The target is ribonuclease VapC.

Target sequence: MIYLDSAAVIKMLRREEETPDLIAWLNDHGGVPLVSSVLVEVEVPRALRRAAPQALVGVPAVLGRLYRVEIDAGVRAAAGAYAEPLLRSLHAIHLATAETLARQAGGDFVAFVTYDRRLLEAAKAAGLAVASPGMN

Starting minibinder sequence: MKSIKVYFSPFSDMSWTEWFELLQKAQTMGPDDPLYKELKKKFSSKTIVVESEDPAEEIRESSKK

The two are predicted to dock like this:
């Protein structure tokens, strides 16, 4: 499975610099399920209303192709427990959700996809395989 | 054992390139355009909810369909 944070999902809805490389990378992994947190149902449309409201038409289509996982008590506890003080709350929920899924999936966990450098480093420190297609 | 809800919709066999291009095209249309309304319906799908004690296994099994 491939975990996408909200910023990665937004790149699938509006064209950004990294979008062509992200789409190519996703096509190369076409049989691999895409996963995120239920947070994307809030974060993605809220971000697009601010930055690109014309892209809102695509949100149901893209979110529908994601498996979206609930934020249960275990995820909330793990998200609150990360030692890094600069890891922001919503990023911590994404990371905790992905870490839980990676423990269950074992070798079937392909990558945590983010473009936030702080979250990328936190994911590496947690032992997750990471990807940021098109990021310099 | 705790069950966790997982949300998804029936999958398209359309590539991510094809979906992205259709999404970009829809963004250039006005909401009153008949083609815009048709593309919006095509992008809509029913949400499925599944409860599982093992979300990763559920996702693996669901993706095989």
């Amino acid at each position: 499975m491939i975990y996408l944070d909200s910023a990665a999902v937004i790149k699938m809805l509006r064209r950004e610099e990294e979008t062509p490389d992200l789409i190519a990378w996703l096509n190369d992994h076409g049989g691999v399920p895409l996963v995120s947190s239920v947070l994307v149902e809030v974060e993605v449309p809220r971000a697009l209303r601010r930055a690109a409201p014309q892209a809102l038409v695509g949100v149901p289509a893209v979110l529908g192709r994601l498996y979206r996982v609930e934020i249960d008590a275990g995820v909330r506890a793990a998200a609150g427990a990360y030692a890094e003080p600069l890891l922001r709350s919503l990023h911590a929920i994404h990371l905790a959700t992905a870490e839980t899924l990676a423990r269950q999936a074992g070798g079937d966990f392909v990558a945590f996809v983010t473009y936030d450098r702080r979250l990328l480093e936190a994911a590496k420190a947690a032992g997750l395989a990471v990807a940021s297609p098109g990021m310099n | 054992m705790k069950s966790i809800k997982v949300y998804f919709s029936p999958f398209s066999d359309m590539s991510w390139t094809e979906w992205f291009e259709l999404l970009q095209k829809a963004q250039t249309m006005g909401p009153d355009d008949p083609l815009y309304k048709e593309l919006k319906k095509k992008f809509s799908s029913k949400t499925i909810v599944v409860e599982s004690e093992d979300p990763a296994e559920e996702i693996r099994e669901s993706s095989k369909k």

All structures and changes in binding here are computed predictions, and none is confirmed by measurement.

The first step makes the binder substitutions Phe11→Gln, Ala56→Leu and Ile59→Glu, and the variant is predicted to bind far less tightly than the starting design. No reliable pose emerges. Ile59 originally rests against target Met1, Pro33, Val35 and Tyr67, so a charge on this nonpolar patch is a plausible cause, though the other substitutions may contribute.

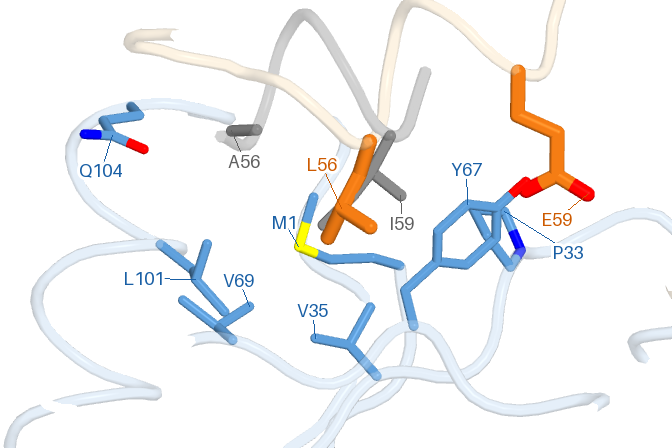
Ala56→Leu and Ile59→Glu overlaid on the earlier pose near target Pro33, Tyr67 and Gln104, with old side chains gray, new ones orange and target residues blue. Throughout, dashed lines are the polar contacts of just the one model drawn; a bond that most other predictions lack is treated as absent in the text.

If Lys2→Met, Gln27→Glu and Ser63→Gln are made, the binder is expected to bind worse. Glu27 cannot donate the hydrogen bond that Gln27 gives to the backbone of target Leu13. Binder Gln24 also loses its bond there, and binder Glu21 its salt bridge to target Arg15, suggesting a loosened first helix.

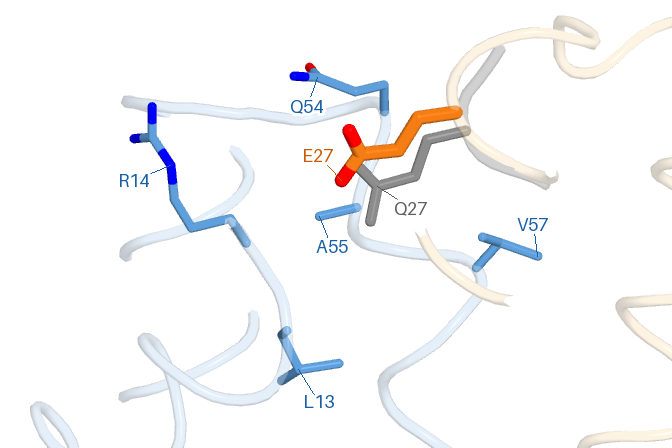
Gln27→Glu beside target Leu13 and Gln54.

The complex bearing Phe20→Arg, Phe43→Ile and Ile59→Ser is modelled as far looser than the starting one, with no dependable pose. Phe20 normally lies against target Met12, Thr19 and Ile23, among others. Making both it and Ile59 polar probably undermines two separate hydrophobic contacts.

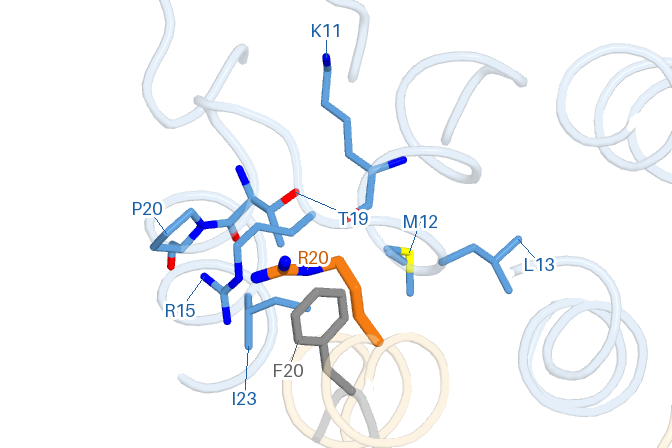
Phe20→Arg overlaid on the earlier pose near target Met12, Thr19 and Ile23.

On this prediction, Phe20→Tyr, Gln27→Ser and Ile59→Val would make binding weaker. Tyr20 hydrogen-bonds to target Arg15 but leaves Met12, Ser27 lacks the bond to target Leu13, and Val59 falls short of target Val35. The step cannot separate these effects, and the starting design stays.

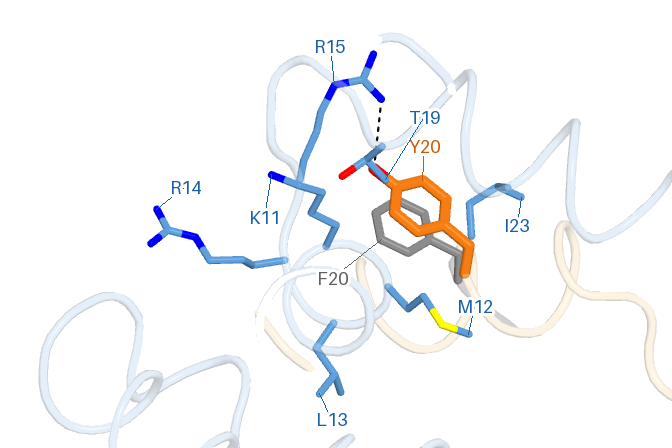
Phe20→Tyr among target Met12, Arg15 and Ile23.

The Trp16→Val variant, set against the starting design, is a stronger predicted binder and is carried forward. Valine gives up target Met12, Leu34 and Arg65 but keeps Ile23, Leu26 and a backbone bond to Asn27. Binder Trp19 now reaches target Met12 and Val62, which suggests that a smaller neighbour lets it settle in.

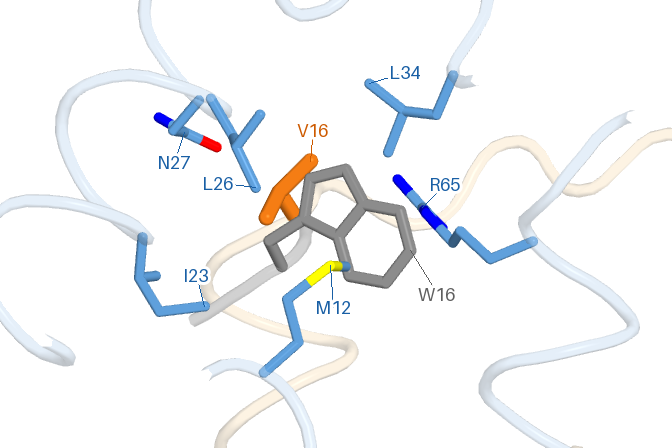
Trp16→Val against target Ile23, Leu26 and Asn27.

Taken together, Ser9→Asn, Gln27→Asn and Ser63→Val are predicted to give much weaker binding than the best design so far. Asn9 still meets target Gly64, but Asn27 loses the hydrogen bond to target Leu13, and Val63 trades a backbone bond to target Tyr67 for packing. These modest shifts hardly explain so large a drop.

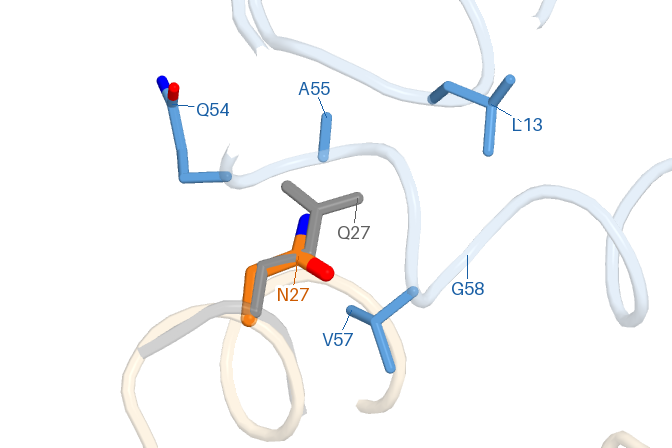
Gln27→Asn near target Leu13, Ala55 and Val57.

If Ile4→Thr, Thr17→Leu and Phe20→Tyr are made, the binder is expected to bind better, and all three are kept. Thr4 adds a hydrogen bond to target Asp72. Leu17 replaces a side-chain bond to target Asn27 with packing, while Tyr20 this time holds on to target Met12. A hydroxyl plausibly suits the acidic surroundings of position 4, but no substitution can be credited alone.

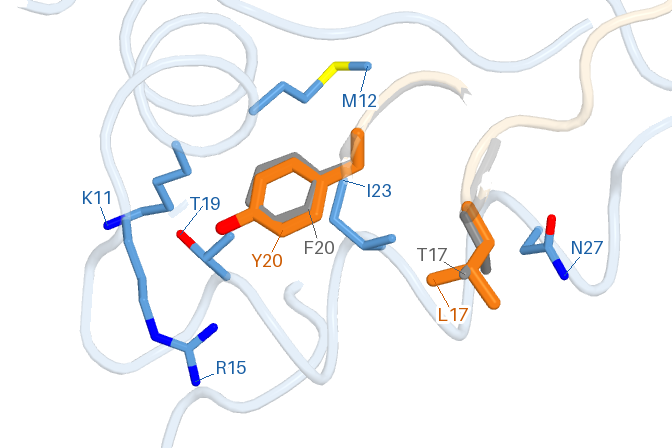
Phe20→Tyr and Thr17→Leu along target Met12, Ile23 and Asn27.

The complex bearing Met14→Leu, Val16→Asn and Trp19→Ile is modelled as far looser than with the best design so far. Leu14 preserves a backbone bond to target Arg65. Asn16 abandons target Ile23, Leu26 and Asn27 for that arginine, and Ile19 loses target Met12, Ala61 and Val62. The helix appears to forfeit much of its hydrophobic footing.

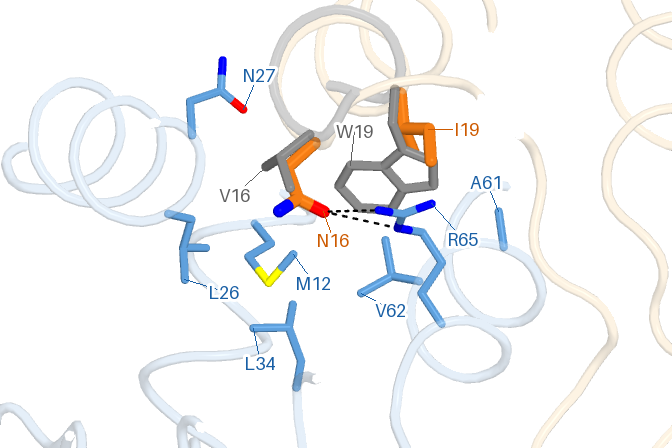
Val16→Asn and Trp19→Ile near target Met12, Leu26 and Arg65.

On this prediction, Met14→Leu, Val16→Asp and Trp19→Leu would make binding weaker. Leu19, like isoleucine, touches only target Arg65, presumably lacking the reach of the tryptophan ring. Asp16 retains target Leu26 and forms a salt bridge with Arg65, which may be why the loss is smaller than in the previous step.

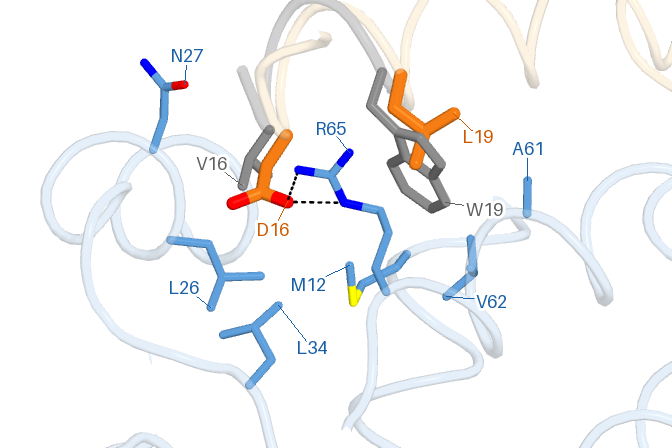
Val16→Asp and Trp19→Leu near target Leu26, Val62 and Arg65.

The variant with Ser3→Lys, Val16→Asn and Gln27→Ser, set against the best design so far, is a much weaker predicted binder. Asn16 again exchanges its packing for a bond to target Arg65, and binder Thr4 and Tyr7 each lose an interaction with target Glu70. Since Trp19 remains, this adds to the suspicion that a polar residue at 16 is costly.

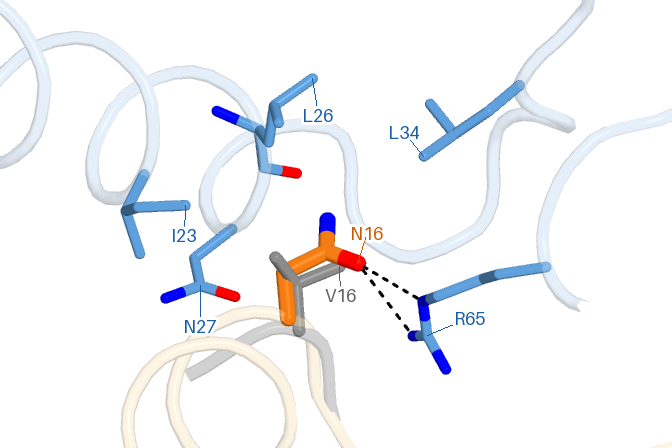
Val16→Asn beside target Ile23, Leu26 and Arg65.

Taken alone, Gln27→Ser is predicted to leave binding about as tight as in the best design so far, and it is not adopted. Serine gives up the hydrogen bond to target Leu13 and the contacts with Ala55 and Val57. Those interactions therefore seem dispensable, and the previous drop more likely involves the other substitutions.

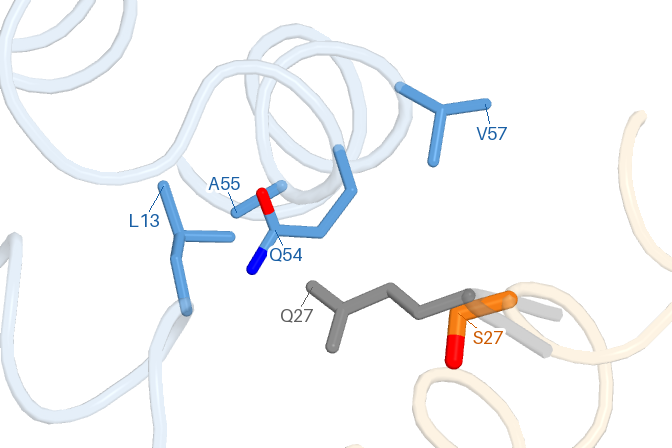
Gln27→Ser near target Leu13, Ala55 and Val57.

If Phe8→Val, Leu23→Asp and Ser62→Thr are made, the binder is expected to bind worse. Val8 and Thr62 both still meet target Tyr67, but Asp23 only grazes target Leu13, where leucine sits in contact. A carboxylate probably fits poorly in this nonpolar area, although losing the ring at position 8 may also matter.

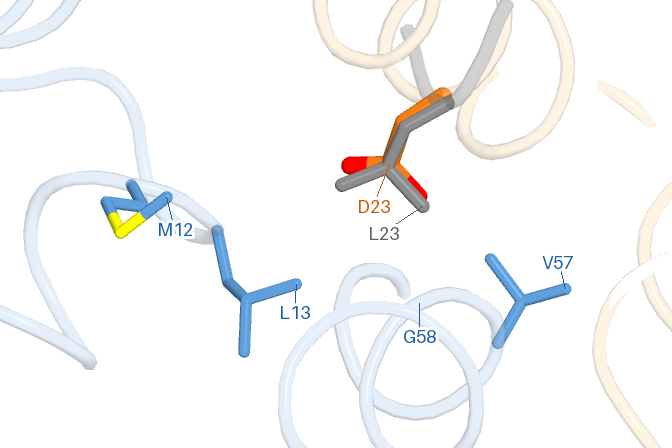
Leu23→Asp facing target Met12, Leu13 and Val57.

The complex bearing Met14→Asp, Ser15→Asn and Pro55→Ala is modelled as far looser, and the binder cannot be placed with confidence. The old contacts explain little: Met14 bonds to target Arg65 through its backbone, and the other two only brush the target. Altered local shape, in the loop or at the start of the third helix, is one possibility.

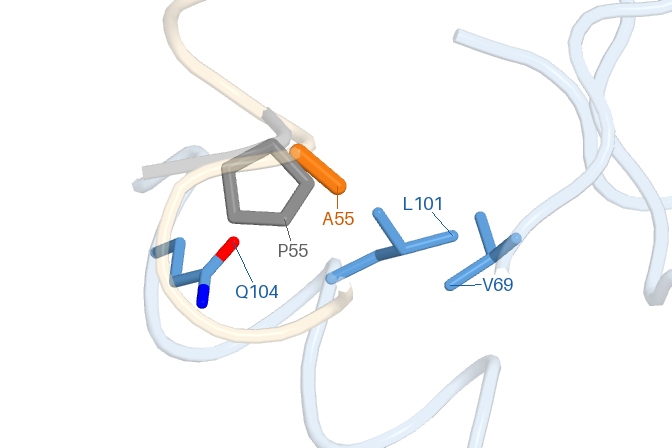
Pro55→Ala near target Val69, Leu101 and Gln104.

On this prediction, Gln27→Ser, Ser45→Thr and Glu58→Val would make binding stronger, and all three are carried forward. Ser27 again drops the bond to target Leu13, and positions 45 and 58 have no lasting target contact before or after. Because Gln27→Ser alone is neutral, the gain presumably needs at least one of the others, but the contacts do not show why.

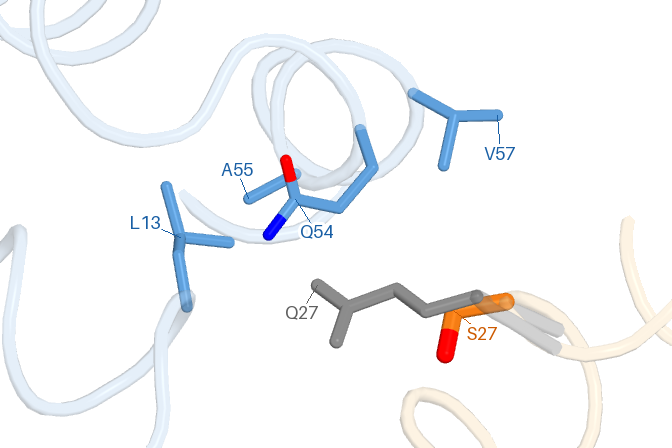
Gln27→Ser beside target Leu13, Gln54 and Val57.

The Leu35→Glu variant, set against the best design so far, is an equivalent binder by prediction and is not kept. Neither side chain engages the target from this spot on the second helix, which probably explains why the charge is tolerated.

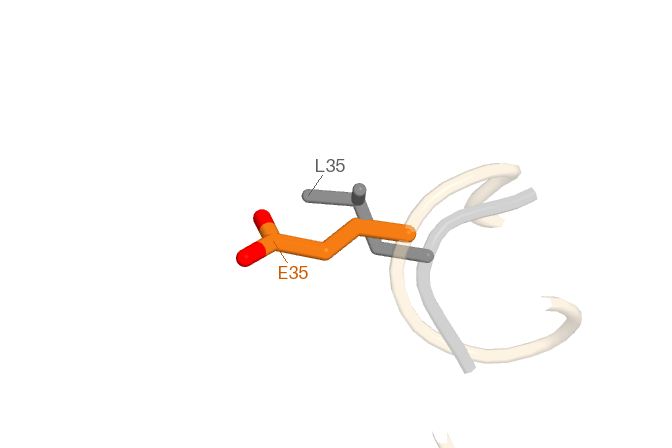
Leu35→Glu, with no target residue near enough to draw.

Taken together, Asp54→Ala, Pro55→Thr and Arg60→Asn are predicted to bind the target far less tightly. Position 54 stays peripheral. Pro55 lies against target Leu101 and Gln104, whereas Thr55 shifts to target Val69 and makes a backbone bond to Gln104. Asn60 reduces the salt bridge with target Asp108 to a hydrogen bond. Either change could loosen the third helix's hold.

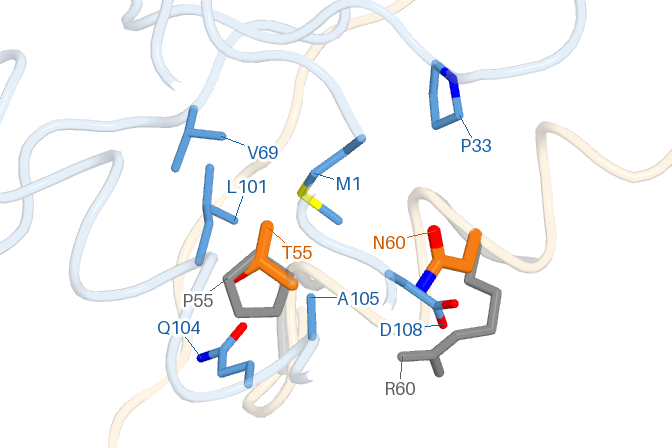
Pro55→Thr and Arg60→Asn near target Leu101, Gln104 and Asp108.

If Ile59→Val is made, the binder is expected to bind about equally well, so isoleucine stays. Valine here keeps target Met1, Pro33, Val35 and Tyr67. The patch apparently accepts a slightly smaller nonpolar side chain, so the earlier loss involving Val59 may reflect its accompanying substitutions or the different background.

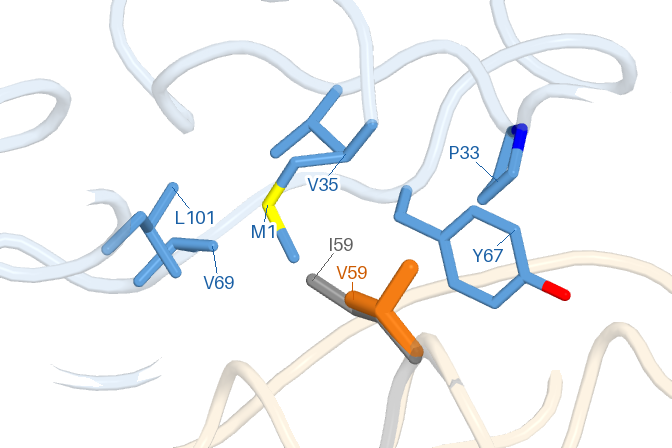
Ile59→Val against target Met1, Pro33, Val35 and Tyr67.

The best design overall carries Ile4→Thr, Trp16→Val, Thr17→Leu, Phe20→Tyr, Gln27→Ser, Ser45→Thr and Glu58→Val. It is predicted to bind far better than the start, with a confidently modelled interface.

Final sequence: MKSTKVYFSPFSDMSVLEWYELLQKASTMGPDDPLYKELKKKFSTKTIVVESEDPAEVIRESSKK

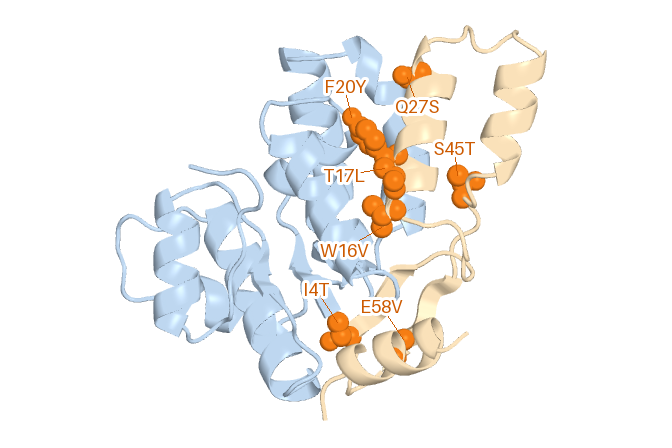
The whole final complex, with the target pale blue, the binder pale orange and side chains that differ from the start as orange spheres.

Against VapC, the predictions favor a binder whose first strand pairs with the target backbone, through Lys5 to target Glu70 and Tyr7 to target Arg68, with Thr4 bonding to target Asp72. On the first helix they favor a compact nonpolar residue at 16, the only gain isolated by a single substitution, alongside tryptophan at 19, an aromatic ring at 20 and probably a nonpolar residue at 23. On the third helix they favor proline at 55, isoleucine or valine at 59, and arginine at 60 opposite target Asp108.

The predictions argue against polar or charged side chains at binder positions 16 and 59, smaller aliphatic ones at 19, and charges at 20 or 23, although these warnings rest on combined substitutions. There is more freedom at binder positions 27 and 35, where serine and glutamate respectively leave predicted binding about unchanged.